A binder for this site on the flagellar biosynthesis protein FlgN, from Sporolactobacillus, faces a mixed surface. The target's helices present hydrophobic side chains next to amides and charged groups, which are costly to bury without polar partners.

Target sequence: MSVNQMKQVLEAMIQCHDALYKMAEQKRDAIKAGNAEAVGNITEKETPLVETLSRLEAQREKVMGEDLGPESEQASFSEWAAAILPEEKRDEWEKLYLELASRVYALKQANTLNQTLLRDSLLWVNLNLGLLKPQTHTLNNYHNPRVGQAPASVFSGRIDSRT

Starting minibinder, 75 residues: SPEIKEIEKEIEKLAKEIEKLKGKDEKKVAFLESILNDAKEVLELGKKTSGEIKPKFLNLAIAFLLILKFFIKAN

Co-folded model of the target and the binder:
């Protein structure tokens, strides 16, 4: 019962992190192409998945509290497994948990890259919208040419940005 | 904004959880602090942004905090 609930939660978390990872890859490509509409569309699709992860984390904590007591809602997976799982199942479940951890780590890395790329794009857009209109010169010190692939007008030297 | 304040409250909560781990595994603490700092940086970008871009940064901040919560409880 609680073992089945925990397995369902962990498996659902894996699927959800995989979906978010695939969207993070699509968002990276959209950012590099300068496709703001695609970035916005992908971000809208990410929202319900982030909400799903929040619900799954709450479910995981609920199962922890039901199995180990309410003061243990924040217990680690290892603490839960040691208390609840028969010894012969612990290796199987440890592999499942490590699979989840691998997916979470991959998502963290993809999100960190997208944060950096999106921040650089936001600065570039802000410079285009207002900071350079008094001058007749525009210099673009954009350091990631693949991110700016679509905006050829930017690479024609109209916008300056810092390194 | 109420959403930003909610995210800030969660950041403070998870920072206290990281403090409990200091002195036990400094490589894990450093890793957890890097994720917390990613969330803080994204939140600050969200504060500076308006319109349709703002929710994008707030959602990313939330995703980093969920990732951080996962690793705080990892062995």
């Amino acid at each position: 019962m609680s073992v089945n609930q925990m397995k369902q939660v962990l498996e659902a978390m894996i699927q959800c992190h995989d979906a978010l990872y695939k969207m993070a890859e699509q968002k990276r490509d959209a950012i590099k192409a300068g496709n703001a509409e695609a970035v916005g569309n992908i971000t809208e699709k990410e929202t319900p998945l982030v909400e799903t992860l929040s619900r799954l984390e709450a479910q995981r904590e609920k199962v922890m509290g039901e199995d180990l007591g309410p003061e243990s809602e924040q217990a680690s997976f290892s603490e839960w497994a040691a208390a609840i799982l028969p010894e012969e199942k612990r290796d199987e479940w440890e592999k499942l948990y490590l699979e989840l951890a691998s997916r979470v780590y991959a998502l963290k890395q993809a999100n960190t890259l997208n944060q950096t790329l999106l921040r650089d794009s936001l600065l570039w857009v802000n410079l285009n919208l207002g900071l350079l209109k008094p001058q007749t010169h525009t210099l673009n010190n954009y350091h990631n040419p693949r991110v700016g692939q679509a905006p050829a007008s930017v690479f024609s030297g109209r916008i300056d940005s810092r390194t | 904004s109420p959403e930003i304040k909610e995210i800030e409250k969660e950041i403070e909560k998870l920072a206290k959880e990281i403090e409990k781990l200091k002195g036990k595994d400094e490589k894990k603490v450093a890793f957890l602090e890097s994720i917390l700092n990613d969330a803080k940086e994204v939140l600050e970008l969200g504060k500076k942004t308006s319109g349709e871009i703002k929710p994008k940064f707030l959602n990313l901040a939330i995703a980093f905090l969920l990732i951080l919560k996962f690793f705080i409880k990892a062995n």

All structures and outcomes here are computed predictions, and none was measured. Each variant is made from the best design so far, the baseline, and compared with it. Substituted residues always belong to the binder.

## Variant 1

Q: Do Val42 to Leu and Leu60 to Thr weaken or strengthen predicted binding? Val42 rests on target Gln115, and Leu60 grazes target Asn111 and Gln115.

A: They weaken it, and no reliable pose emerges. Crowding at 42 or lost hydrophobic surface at 60 could be responsible.

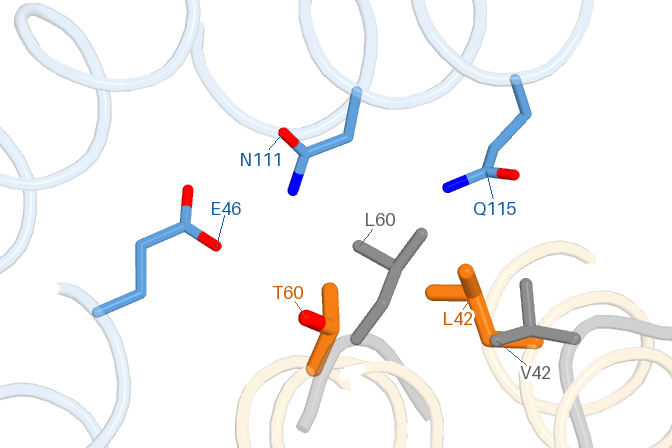
Val42 to Leu and Leu60 to Thr near target Asn111 and Gln115, with old side chains gray, new ones orange and target residues blue. Each close-up shows one of several predicted models, with close polar atoms joined by dashes; some don't hold up in repeat predictions, and the text doesn't count them.

## Variant 2

Q: What would you anticipate from Phe70 to Val with Asn75 to Ser? Phe70 nestles among target Tyr97, Leu100, Ala101 and Val104, while Asn75 skims target Ser76 and Ser78.

A: A large predicted decline, with no dependable pose. Valine probably underfills the hydrophobic patch, though neither substitution is tested alone.

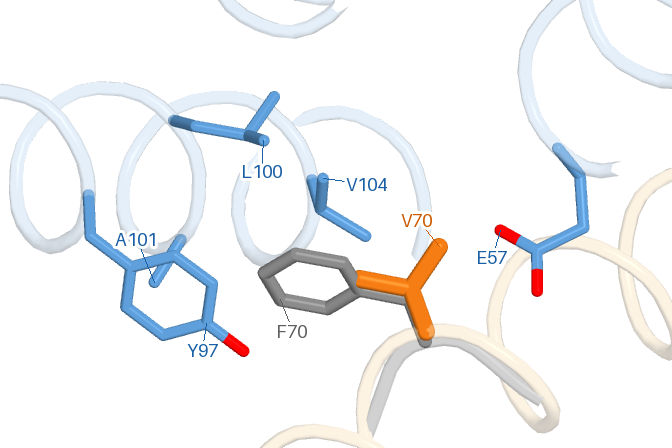
Phe70 to Val, overlaid on the earlier pose, near target Tyr97, Leu100 and Val104.

## Variant 3

Q: Does Val42 to Ala, against target Gln115, help or harm predicted binding?

A: It helps greatly and becomes the baseline. The Ala42 backbone hydrogen-bonds to Gln115, and binder Ile53 and Lys56 reach target Leu122 and Val39, respectively. A smaller side chain likely lets helix 2 settle closer.

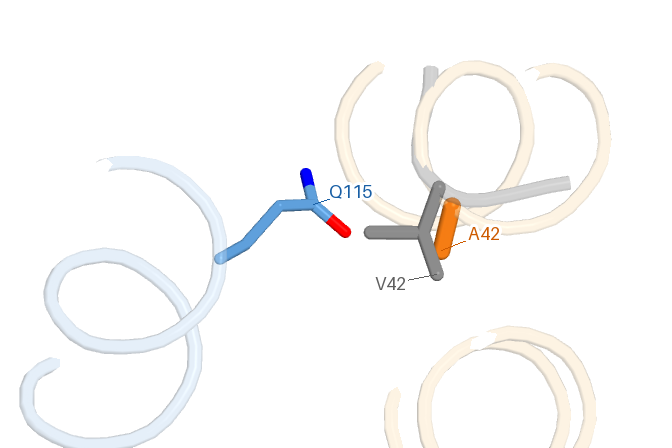
Val42 to Ala beside target Gln115.

## Variant 4

Q: Is the modelled association weaker or stronger with Leu45 to Asp and Asn75 to Leu? Leu45 lies against target Arg119, and the Asn75 backbone hydrogen-bonds to target Ser78.

A: Much weaker. Asp45 pairs with Arg119 and hydrogen-bonds to target Gln115, but binder Asp38 and Glu41 lose their bonds to Gln115. Leu75 only brushes target Tyr97. The disrupted polar network may outweigh the new salt bridge.

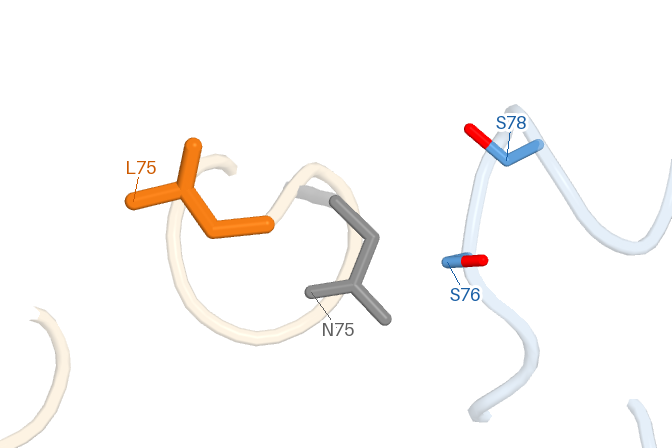
Asn75 to Leu near target Ser76 and Ser78.

## Variant 5

Q: What would you expect from Glu3 to Lys with Phe64 to Leu? Glu3 has no lasting target contact, while Phe64 covers target Asn111 and Thr112.

A: A steep predicted decline, without a reliable pose. Losing the broad aromatic face is the likelier cause, given where each residue sits.

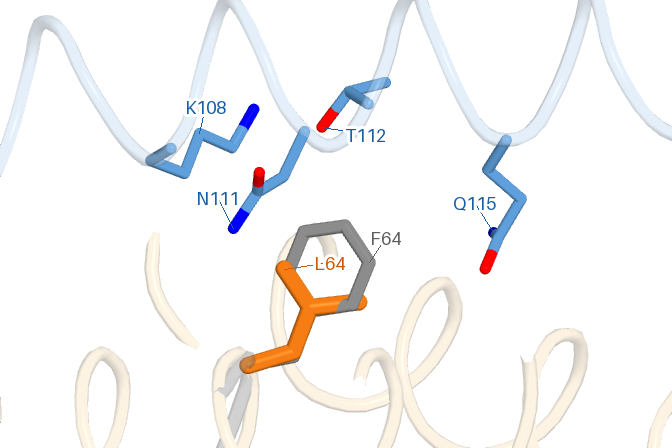
Phe64 to Leu, overlaid on the earlier pose, near target Asn111 and Thr112.

## Variant 6

Q: Do Ile53 to Tyr and Phe71 to Glu help or harm predicted binding? Ile53 touches target Leu122, and Phe71 meets target Val104 and Tyr105.

A: They harm it badly, leaving the pose uncertain. Tyrosine may be too bulky, or glutamate may be costly against a hydrophobic surface.

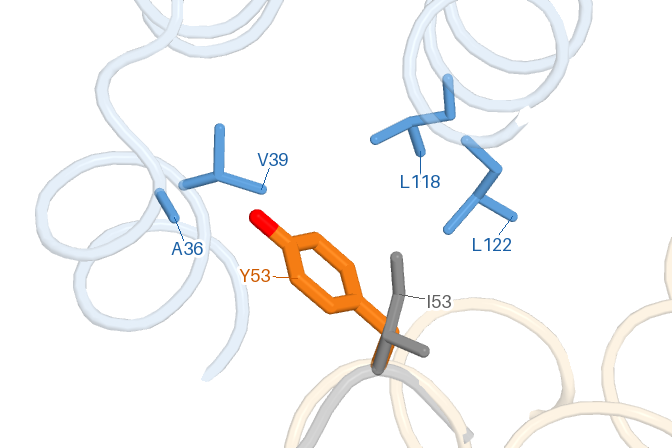
Ile53 to Tyr, overlaid on the earlier pose, near target Val39, Leu118 and Leu122.

## Variant 7

Q: Does Ala74 to Gln, in the terminal loop against target Tyr97, weaken or strengthen predicted binding?

A: It weakens it. The glutamine still meets Tyr97, but the pose shifts, separating binder Ile53 from target Leu122 and breaking binder Asn75's bond to target Ser78. Fitting the longer side chain apparently has distant costs.

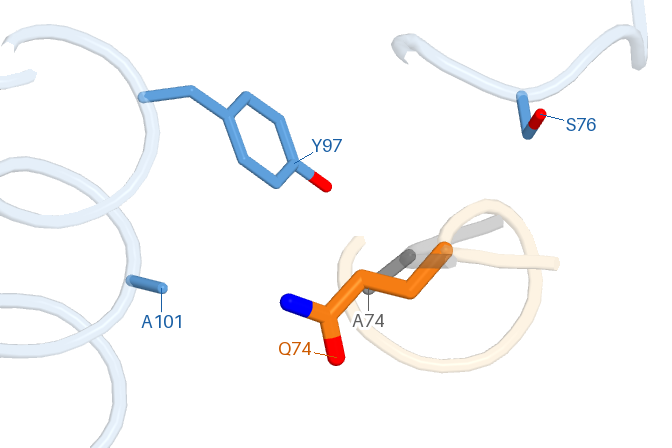
Ala74 to Gln near target Ser76, Tyr97 and Ala101.

## Variant 8

Q: What might Asp38 to Glu with Glu41 to Ile do? Asp38 makes polar contacts with target Lys108, Thr112 and Gln115, and Glu41 with target Gln115 and Arg119.

A: Predicted binding falls sharply, and no trustworthy pose results. Isoleucine cannot replace Glu41's polar bonds, a plausible cause, though extra length at 38 may contribute.

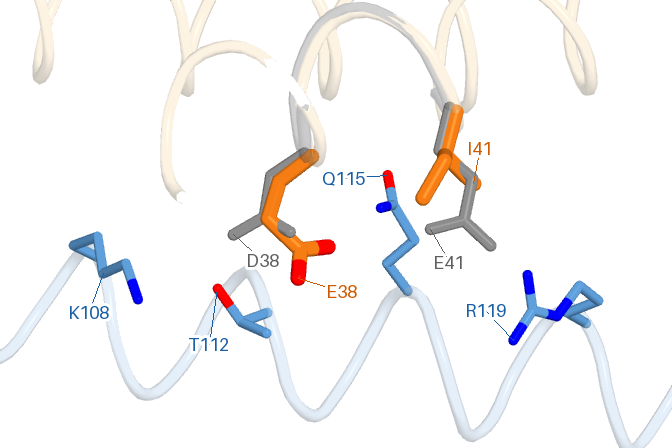
Asp38 to Glu and Glu41 to Ile, overlaid on the earlier pose, near target Lys108, Gln115 and Arg119.

## Variant 9

Q: Do Ile62 to Lys and Ala63 to Gln help or harm predicted binding? On helix 3, Ile62 leans on target Val50, and Ala63 just reaches target Asn111.

A: They help greatly, and both enter the baseline. Gln63 hydrogen-bonds to target Glu46 and Asn111 and covers Val50, which Lys62 only grazes. Binder Asp38 loses its salt bridge to target Lys108. Bridging two target helices probably explains the gain, although Gln63 is not tested alone.

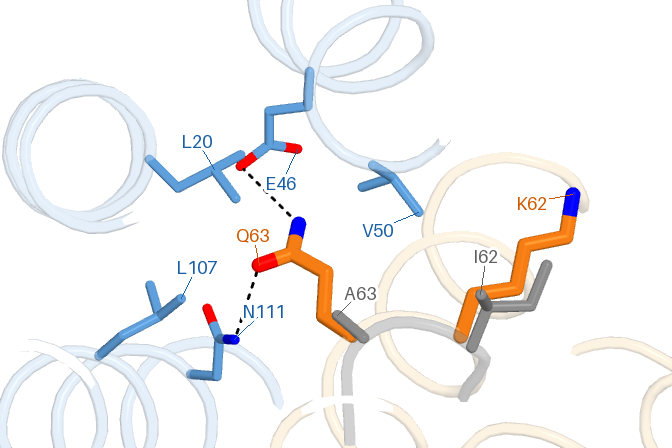
Ile62 to Lys and Ala63 to Gln near target Glu46, Val50 and Asn111.

## Variant 10

Q: Do Lys56 to Ala and Lys69 to Asn weaken or strengthen the modelled association? Lys56 contacts target Val39 and Thr43, while Lys69 lies along target Glu57 and pairs with target Glu61.

A: They strengthen it, and both join the baseline. Asn69 hydrogen-bonds to Glu57, Ala56 makes only light contact, and binder Ile53 gains target Ala36, Val39 and Leu118. Shorter side chains may seat helix 3 better.

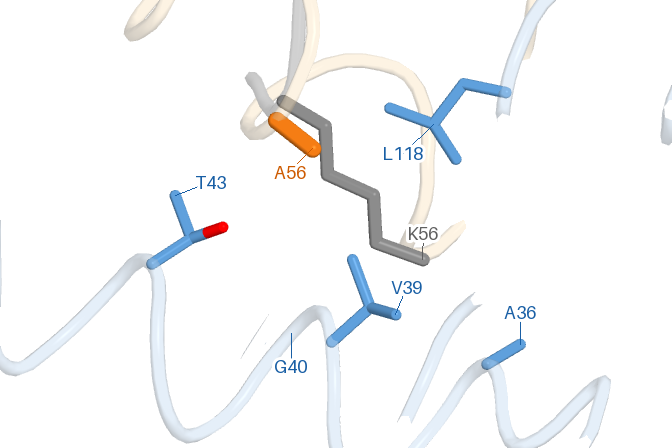
Lys56 to Ala near target Val39, Thr43 and Leu118.

## Variant 11

Q: What would you anticipate from Glu52 to Pro with Lys73 to His? Glu52 skims target Ala36, Glu37 and Gly40. Lys73 bonds to target Glu57, Glu61 and Gln74, near target Arg60.

A: Essentially no predicted change, so the baseline stays. Pro52 grazes Gly40, and His73 hydrogen-bonds to Gln74. Less repulsion from Arg60 may offset the lost salt bridges.

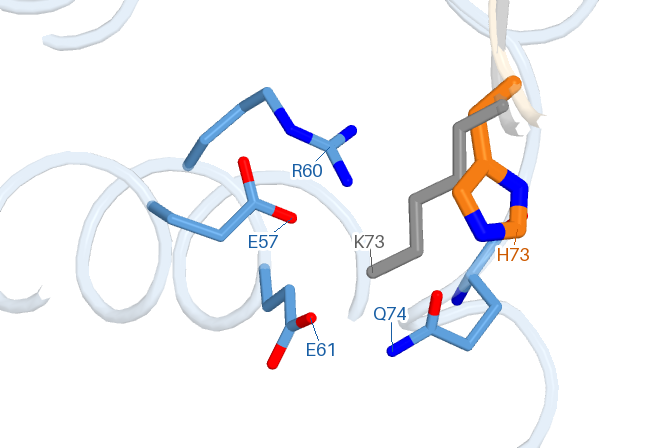
Lys73 to His near target Glu57, Arg60, Glu61 and Gln74.

## Variant 12

Q: Do Pro2 to Gly and Ala42 to Gly help or harm predicted binding? Pro2 has no stable target contact, and Ala42 now lightly touches target Gln115.

A: Neither, really. Both glycines mirror their predecessors, consistent with position 42 mainly needing to be small.

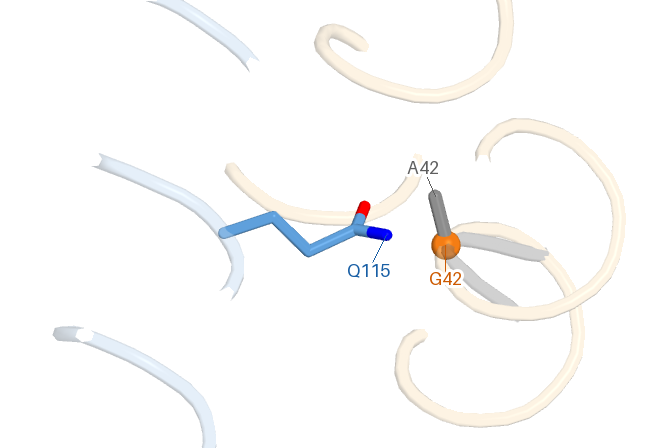
Ala42 to Gly beside target Gln115.

## Variant 13

Q: Does Gln63 to Glu weaken or strengthen predicted binding? Gln63 contacts target Leu20 and Val50 and bridges target Glu46 and Asn111.

A: It does neither. Glu63 keeps Val50 and Asn111 but faces Glu46's like charge. New hydrogen bonds from binder Asn59 to target Thr43 and Thr47 may compensate.

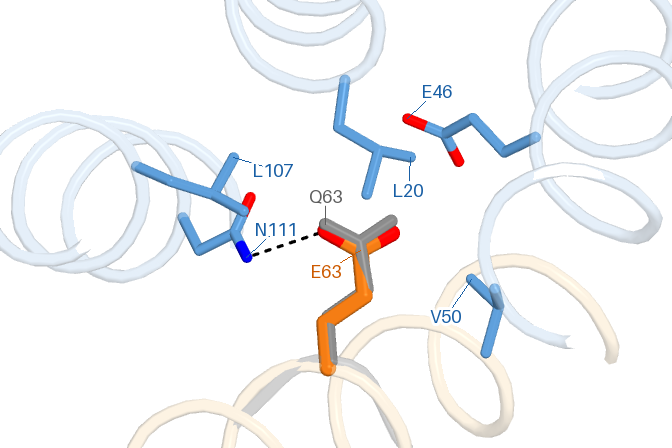
Gln63 to Glu near target Glu46, Val50 and Asn111.

## Variant 14

Q: What would you expect from Ala74 to Asn with Asn75 to Leu? Ala74 touches target Tyr97, and the Asn75 backbone bonds to target Ser76 and Ser78.

A: Little predicted change. Asn74 hydrogen-bonds to target Phe77 and Tyr97, perhaps replacing the bonds lost at 75. Leu75's tolerance here points toward Asp45 as the problem in variant 4.

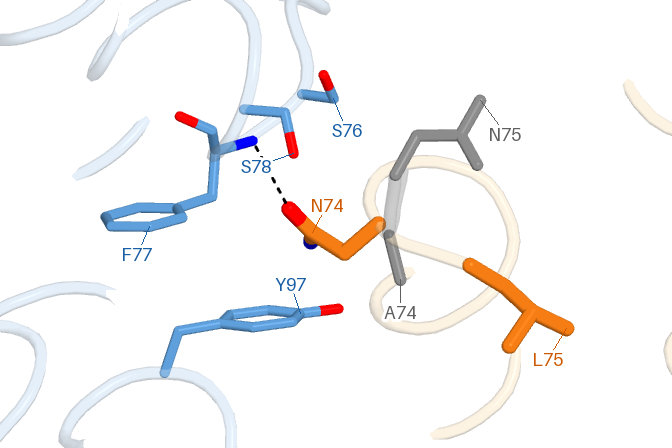
Ala74 to Asn and Asn75 to Leu near target Phe77, Ser78 and Tyr97.

## Variant 15

Q: Does Asp38 to Pro help or harm predicted binding? Asp38 hydrogen-bonds to target Thr112 and, through its backbone, target Gln115.

A: Neither, although proline often strains helices. The backbone bond survives, and binder Phe31 gains target Lys108, suggesting the carboxylate is dispensable here.

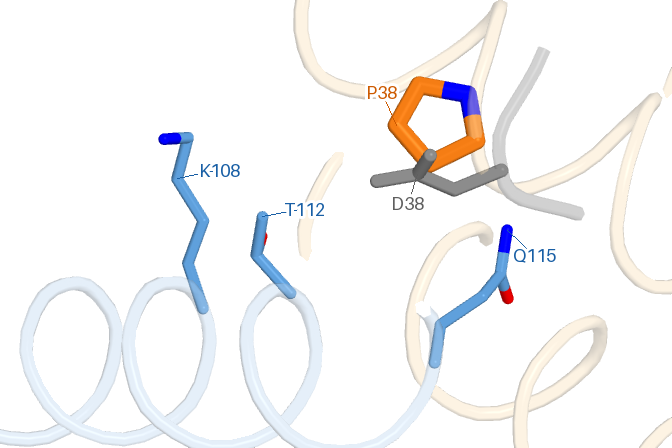
Asp38 to Pro near target Lys108, Thr112 and Gln115.

## Variant 16

Q: Is predicted binding weaker or stronger with Glu52 to Lys and Pro55 to Ala? Glu52 sits loosely by target Glu37, and Pro55 by target Thr43.

A: Neither. Lys52 forms a salt bridge with Glu37, but binder Ile53 and Ala74 lose hydrophobic contacts, possibly cancelling the benefit.

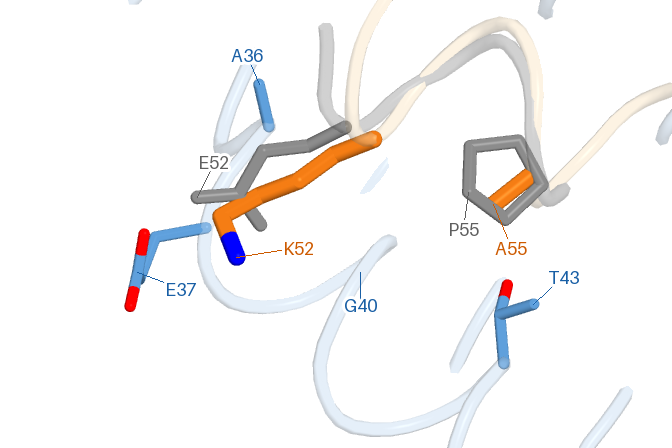
Glu52 to Lys and Pro55 to Ala near target Glu37, Gly40 and Thr43.

## Variant 17

Q: What might Asn59 to Lys do? Asn59 rests on target Thr43.

A: Predicted binding hardly moves. Lys59 adds target Glu46, Thr47 and Val50, while binder Gln63 loses target Leu20. The exchange seems roughly even.

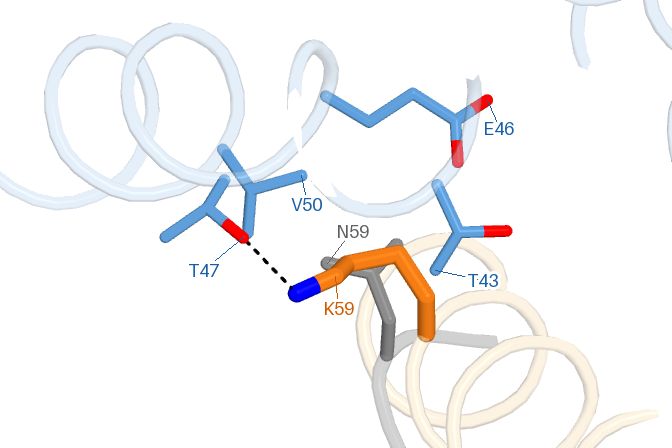
Asn59 to Lys near target Thr43, Glu46, Thr47 and Val50.

## Variant 18

Q: Does Glu52 to Pro alone help or harm predicted binding? Glu52 brushes target Ala36, Glu37 and Gly40.

A: Neither, really. Pro52 just reaches Gly40, so this loop position probably contributes little.

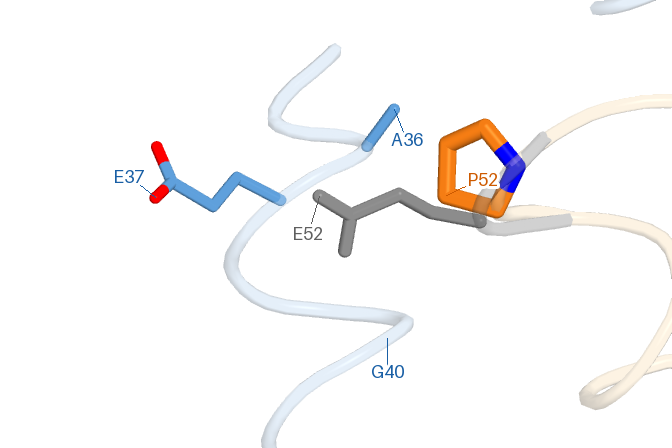
Glu52 to Pro near target Ala36, Glu37 and Gly40.

## Variant 19

Q: Does Phe57 to Ala weaken or strengthen the modelled association? Phe57 lies against target Leu118 and Leu122.

A: It does neither. Ala57 makes no lasting contact, but binder Leu45 moves from target Arg119 to Leu122, perhaps covering for the missing ring.

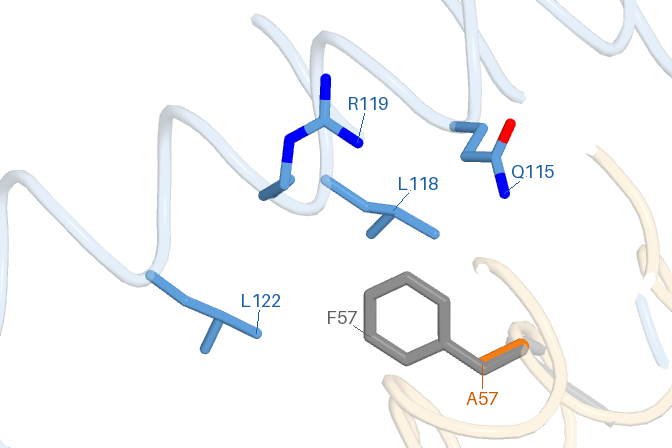
Phe57 to Ala near target Leu118 and Leu122.

## What the target wants

The best design is variant 10, predicted to bind far better than the start. It carries Val42 to Ala, Lys56 to Ala, Ile62 to Lys, Ala63 to Gln and Lys69 to Asn.

Final sequence: SPEIKEIEKEIEKLAKEIEKLKGKDEKKVAFLESILNDAKEALELGKKTSGEIKPAFLNLAKQFLLILNFFIKAN

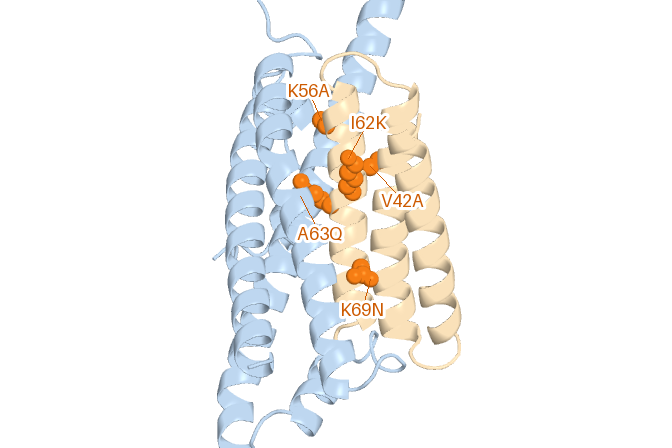
The final complex, with the target pale blue, the binder pale orange and side chains that differ from the start as orange spheres.

The predictions favor a hydrophobic face on binder helix 3. Phe64, Ile67, Phe70 and Phe71 follow the target helix from Tyr97 to Gln115, while Ile53 meets target Ala36, Val39 and Leu118. On helix 2, they favor keeping Glu41 and Leu45 beside target Arg119. This evidence comes from contacts and paired substitutions, so individual contributions remain uncertain.

They also favor a small residue at binder position 42 and a long polar one at 63 that reaches target Asn111. Shorter side chains at 56 and 69 are favored together, while 38, 52, 57 and 59 each tolerate a quite different residue.

The models argue against shrinking the rings at 64 and 70, placing acids at 45 or 71, adding bulk at 42 or 53, and putting glutamine at 74. A new salt bridge brings no predicted gain here when established contacts are lost along with it.